User: The target is a DUF984-containing protein from Alphaproteobacteria.

Target sequence: MSSEVFDHLPSFAFGDSPELADSLLELVLNGTKTATCGDLHSYEKDGEPLPQPGDQYVILDGKGQAACVIEMVTVDVRQFNEIDEVWAVLEGEGDLSLEFWQEGHREFFERNGVYAPDMKLVCEYFQLVKIFKRDQAKPKPN

Starting nanobody, numbered sequentially rather than by an antibody scheme: QVQLQESGGGLVQAGGSLRLSCAASGSDLSKYPMGWYRQAPGKQREFVAISALQSTNYAGSVKGRFTISRDNAKNTVYLQMNSLEPEDTAVYYCNVYIGGVHYWGQGTQVTVSA

Folding the sequences together gives this model.
Amino acid sequence: MSSEVFDHLPSFAFGDSPELADSLLELVLNGTKTATCGDLHSYEKDGEPLPQPGDQYVILDGKGQAACVIEMVTVDVRQFNEIDEVWAVLEGEGDLSLEFWQEGHREFFERNGVYAPDMKLVCEYFQLVKIFKRDQAKPKPN
Amino acid sequence: QVQLQESGGGLVQAGGSLRLSCAASGSDLSKYPMGWYRQAPGKQREFVAISALQSTNYAGSVKGRFTISRDNAKNTVYLQMNSLEPEDTAVYYCNVYIGGVHYWGQGTQVTVSA
């Protein structure tokens, strides 16, 4: 119902724009997306510890509103060029192919200034724990 | 050590059905992704279906015809394949993914005749 039980958790939105955040969130909410990855260097630059199994996060929609809670099941570090077909399926984008994953993520990391074929990624496989109602005055599809 | 054994493959006429099973041995795998991939001769292995906790996903070519399910008490994942087409002919492989490591079964042959 309410997000107040989870107010202490760290939060983030997927992607680098409100539109991408909403589209990736929808994939999580409909069960298609169960994994994400990020640039290891960004964790190091910000002094942020890597997620560990059992850590929970609030996922924000493109408006910054709390939408759901996820929990990390496994976390590992791999190079971009070591991502494989199973991982691409878990991330849940497009036609689920490795080729789609590679092109989309190369473009993403390029526009964010960090792409290299051997860049290290923090690979996070997670489960959906809770879905919030974001507007109690109006029903919304999940 | 995780070991996977597929069964249930065989020869079936187009329009028919088969149910594949994948028995896993080892620890509790209920929280890890398990799924099915297939490989036709001379082609790359391709995704078919995956079950990740309470989430499922399917390749577009099989959506609506194939259903993945799990029996966690038996450490087993199933693939119900309905309305089979000759293009479904392949070796079907079971997979589990644990912390960056893929475990594959040896595969079971499915042959769909016209």

Reply: All structures and binding changes here are computed predictions, unconfirmed by measurement.

User: What happens when the binder's Pro33, in CDR1, changes to Gln?

Reply: Predicted affinity falls sharply. Pro33 rests against the target's Leu90 and Tyr125, whereas the variant has no reliably modelled binding position. A flexible, polar side chain may suit that hydrophobic patch less well than proline's compact ring.

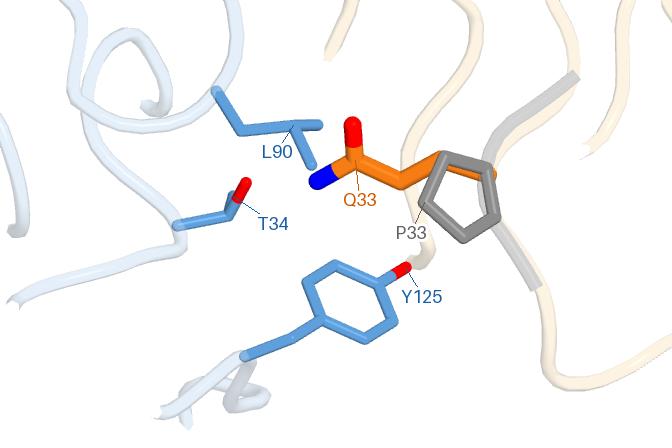
Pro33 to Gln is overlaid on the earlier pose, with the old side chain gray, the new one orange, and target Thr34, Leu90 and Tyr125 blue. These views use one predicted model apiece and draw its polar contacts as dashes; only those that persist from model to model count as bonds in the text.

User: And Pro33 to Arg?

Reply: Predicted affinity decreases greatly from the starting design. Again the binder cannot be placed with confidence, so the new contacts are unknown. A long, charged side chain is plausibly a poor match for target Leu90 and Tyr125.

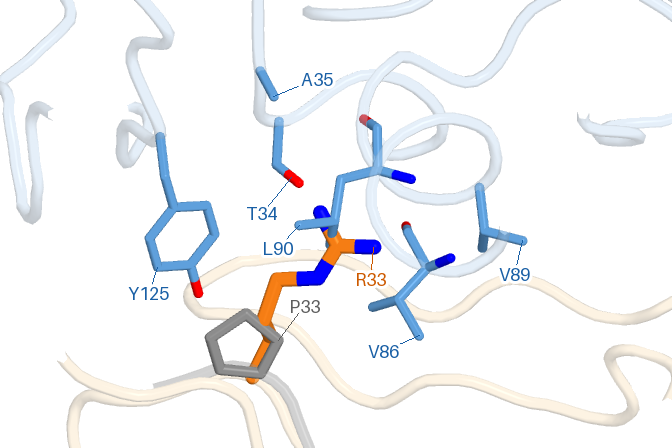
Pro33 to Arg is overlaid on the earlier pose near target Val86, Val89, Leu90 and Tyr125.

User: What does Ala52 to Thr do in CDR2?

Reply: It raises predicted affinity, making this variant the best design so far. Alanine touches target Tyr125, while threonine meets Leu90 instead. Its larger, branched side chain may fill the space better.

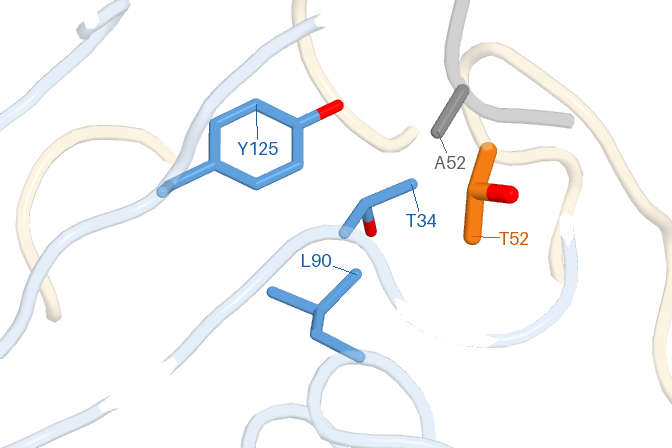
Ala52 to Thr is shown with target Thr34, Leu90 and Tyr125.

User: From there, what about Thr52 to Val?

Reply: Predicted affinity increases again, and Val52 is carried forward. Valine keeps the contact with target Leu90 and adds Thr34 and Tyr125. It resembles threonine with a methyl replacing the hydroxyl, suggesting that this spot prefers a branched, nonpolar group.

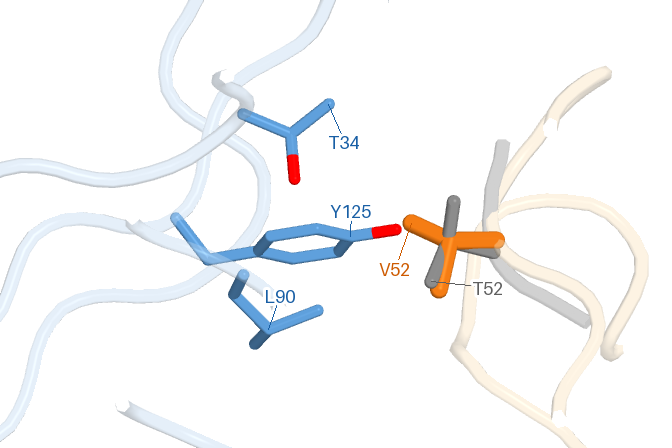
Thr52 to Val appears beside target Thr34, Leu90 and Tyr125.

User: How does Tyr32 to Trp fare in CDR1?

Reply: Predicted affinity falls, so Tyr32 stays. Both rings lie against target Val73 and Thr74, and tryptophan also reaches Tyr125. Elsewhere the framework gains contacts, including a salt bridge from Arg45 to target Glu85, but binder Tyr97 loses target Asp84 and binder Ile50 loses target Val86. Accommodating the bigger ring may cost more than it returns.

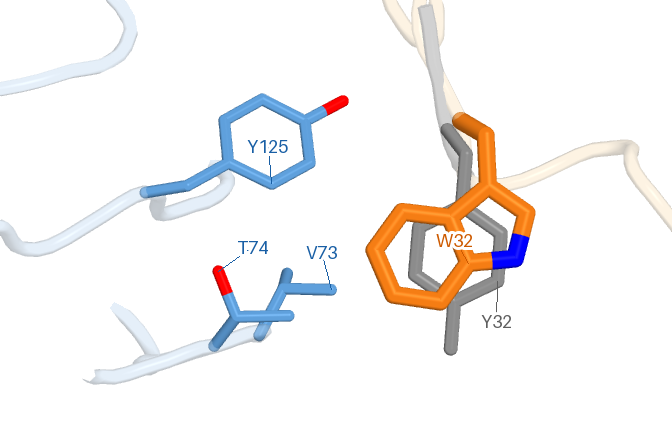
Tyr32 to Trp is shown with target Val73, Thr74 and Tyr125.

User: What about Gly99 to Asp, in CDR3?

Reply: There is a large decrease in predicted affinity. Glycine only grazes target Thr74 and Asp76. Aspartate settles against Thr74, but binder Val52 loses target Leu90, and binder Tyr97 loses its hydrogen bond to target Asp84. Repulsion from Asp76, or loss of glycine's backbone freedom, could be responsible.

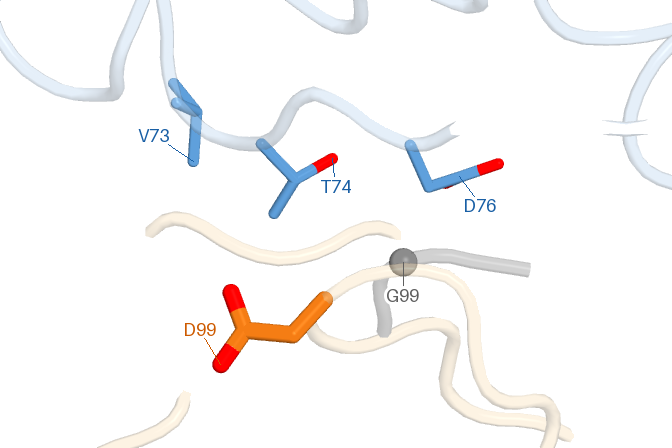
Gly99 to Asp appears near target Val73, Thr74 and Asp76.

User: And Leu53 to Gly, in CDR2?

Reply: Predicted affinity falls steeply. Leucine sits against target Thr34 and Gln127, while glycine makes no lasting contact. Removing the side chain probably sacrifices useful packing and may loosen the loop.

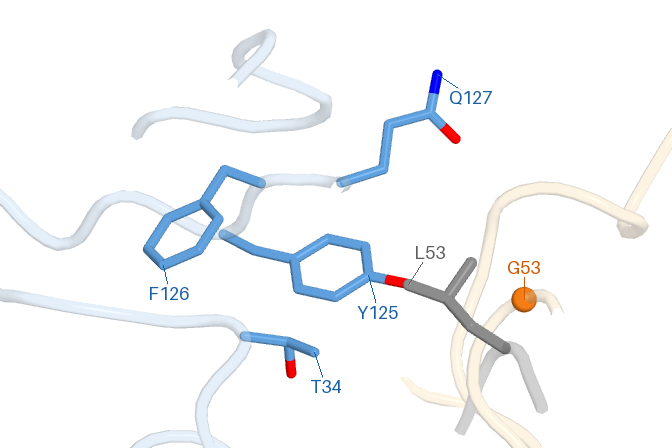
Leu53 to Gly is shown with target Thr34, Tyr125, Phe126 and Gln127.

User: Back in CDR1, what does Tyr32 to His do?

Reply: It brings a large fall in predicted affinity. Tyrosine's packing against target Val73 and Thr74 gives way to faint contact with those residues and Tyr125. Since tryptophan also fares worse, tyrosine seems to offer the best size and shape of these rings.

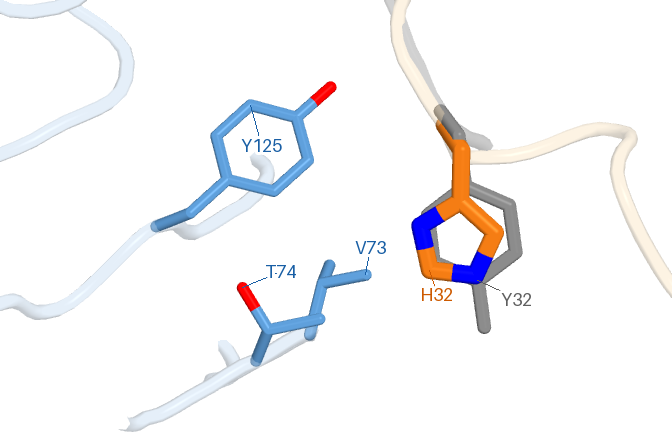
Tyr32 to His appears beside target Val73, Thr74 and Tyr125.

User: What happens with Tyr97 to Phe, in CDR3?

Reply: Predicted affinity decreases sharply. In the best design so far, Tyr97 hydrogen-bonds to target Arg78 and Asp84 and lies against Asp84, Val86 and Leu90. Phenylalanine contacts target Val86, Trp87 and Leu90 but has no hydroxyl for hydrogen bonding. A new backbone hydrogen bond from binder Gly100 to target Asp76 apparently does not compensate.

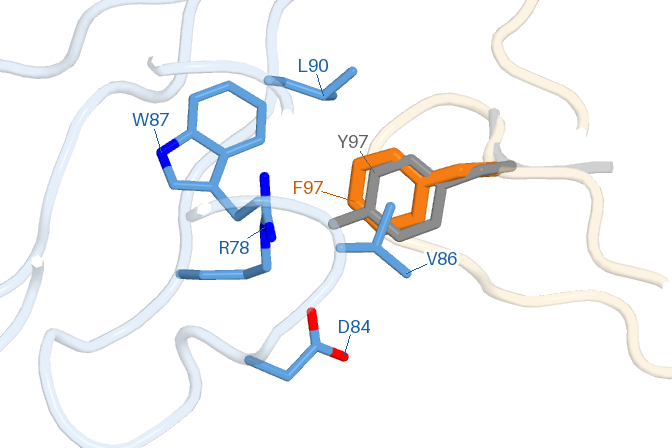
Tyr97 to Phe is shown among target Arg78, Asp84, Val86, Trp87 and Leu90.

User: And Tyr97 to Ser?

Reply: Predicted affinity is about unchanged, and Tyr97 is kept. Serine loses tyrosine's hydrogen bonds and merely brushes target Val86. However, the binder shifts: its Tyr37 meets target Glu85 and Val86, and its Arg45 forms a salt bridge with Glu85, while its Val52 leaves target Leu90 and Tyr125. The new pose may offset the losses, so the tyrosine hydroxyl may matter mainly when a bulky ring occupies this site.

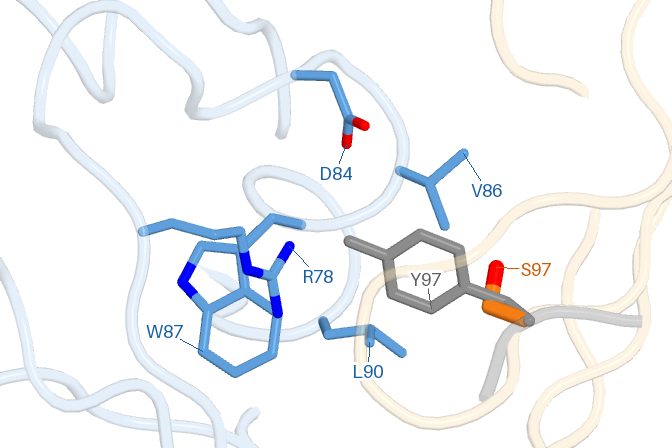
Tyr97 to Ser is shown among target Arg78, Asp84, Val86, Trp87 and Leu90.

User: What about Pro33 to Tyr, in CDR1?

Reply: Predicted affinity falls far below that of the best design so far. No dependable pose emerges to show what replaces proline's contacts with target Leu90 and Tyr125. With glutamine, arginine and tyrosine behaving alike, the site probably depends on proline's small size or rigid backbone.

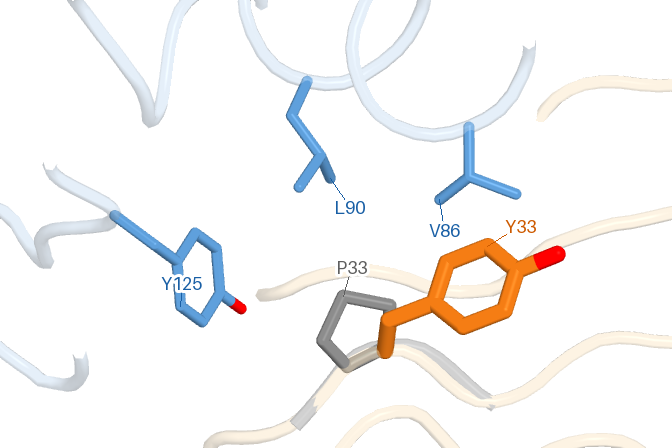
Pro33 to Tyr is overlaid on the earlier pose near target Val86, Leu90 and Tyr125.

User: In the same loop, how does Lys31 to Ala fare?

Reply: The substitution greatly decreases predicted affinity. The backbone hydrogen bond to target Tyr125 survives, but the contact with target Val73 disappears, and binder Tyr97 lets go of target Asp84. Lysine's long hydrocarbon stem may supply packing that new contacts elsewhere cannot replace.

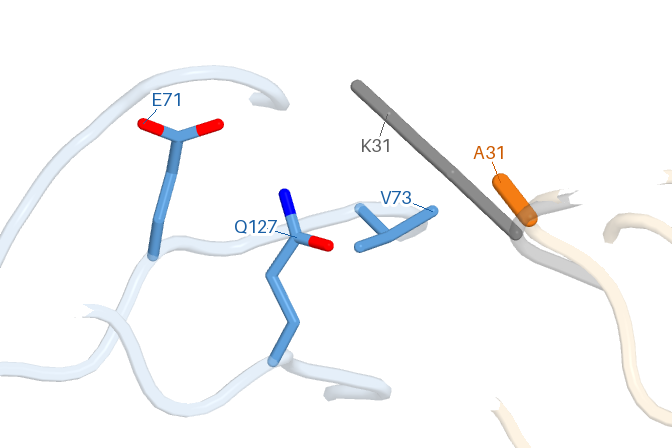
Lys31 to Ala appears with target Glu71, Val73 and Gln127.

User: What does His102 to Asn do in CDR3?

Reply: Predicted affinity rises, and Asn102 joins Val52 in the best design so far. Histidine and asparagine both hydrogen-bond to target Asp84 and touch Val86, so the local contacts do not explain the gain. Elsewhere, binder Tyr37 gains target Glu85 and Val86, and binder Arg45 forms the Glu85 salt bridge. Meanwhile, binder Tyr32, Ile50 and Val52 lose target Val73, Val86 and Leu90, respectively. The smaller side chain may let the framework settle more favorably.

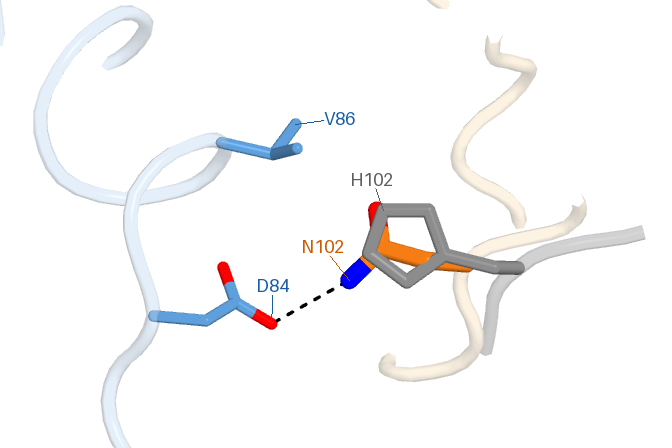
His102 to Asn is shown with target Asp84 and Val86.

User: What about Asn57 to Tyr, in CDR2?

Reply: Predicted affinity decreases steeply. Asparagine only skims target Thr32 and Leu96, whereas tyrosine presses against both and hydrogen-bonds to the target backbone at Gly31 and Thr32. However, binder Tyr97 loses the hydrogen bond it makes to target Asp76 in the best design so far. The added bulk may disturb the wider interface, though the contacts do not clearly explain so large a fall.

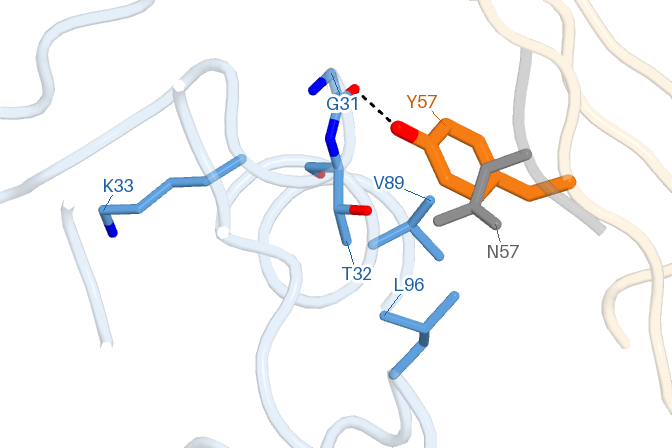
Asn57 to Tyr appears near target Gly31, Thr32, Lys33, Val89 and Leu96.

User: And Asn57 to Ile?

Reply: Predicted affinity holds roughly steady, so Asn57 stays. Isoleucine turns a glancing contact with target Thr32 into a firmer one, while binder Ile50 loses target Val89. These effects may cancel.

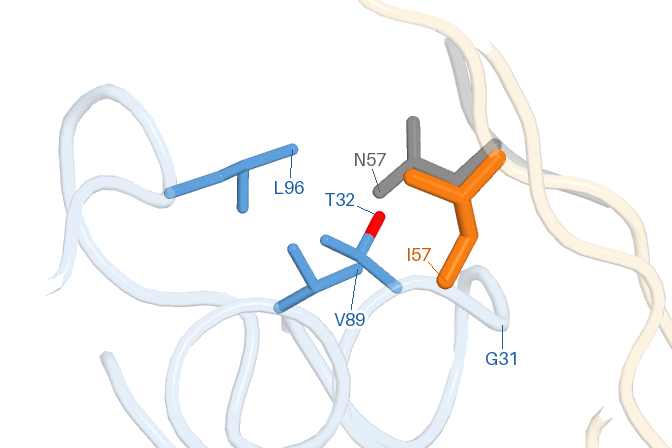
Asn57 to Ile is shown with target Gly31, Thr32, Val89 and Leu96.

User: Which design is best overall?

Reply: It is the one carrying Ala52 to Val and His102 to Asn, with a large increase in predicted affinity over the start and a confidently modelled interface.

Final sequence: QVQLQESGGGLVQAGGSLRLSCAASGSDLSKYPMGWYRQAPGKQREFVAISVLQSTNYAGSVKGRFTISRDNAKNTVYLQMNSLEPEDTAVYYCNVYIGGVNYWGQGTQVTVSA

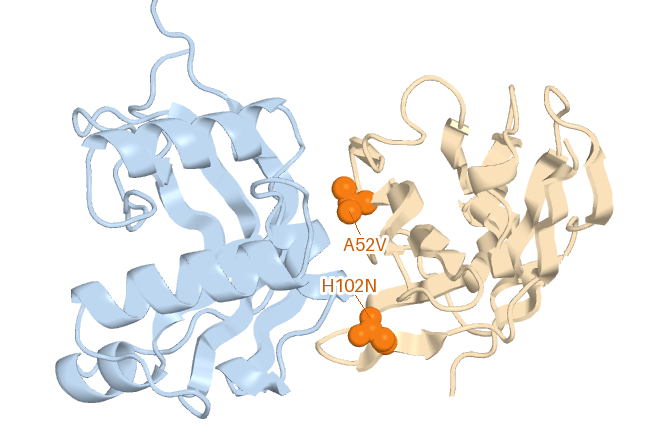
The whole final complex shows the target in pale blue and the binder in pale orange, with the substituted Val52 and Asn102 side chains as orange spheres.

User: What does this target want from a binder?

Reply: In CDR1, the predictions favor compact Pro33 against target Leu90 and Tyr125, the ring of Tyr32 on target Thr74, and the long side chain of Lys31 on target Val73. In CDR2, they favor Leu53 against target Gln127 and a branched, nonpolar valine at 52, although its direct contacts do not persist in the final model.

In CDR3, they favor glycine at 99 and hydrogen-bond partners for the target's charged residues: Tyr97 for target Asp76 and Arg78, and Asn102 for target Asp84. Tyr97 also covers target Val86, Trp87 and Leu90. Binder Tyr37, Phe47, Ile50 and Trp104 together cover target Val86, Val89 and Leu96, and binder Arg45 pairs with target Glu85, though no variant tests these positions.

The predictions argue against larger residues at binder position 33, tryptophan or histidine at 32, stripping the side chains at 31 or 53, phenylalanine at 97, aspartate at 99 and tyrosine at 57. Extra contacts at one position appear to help only when the rest of the interface can accommodate them.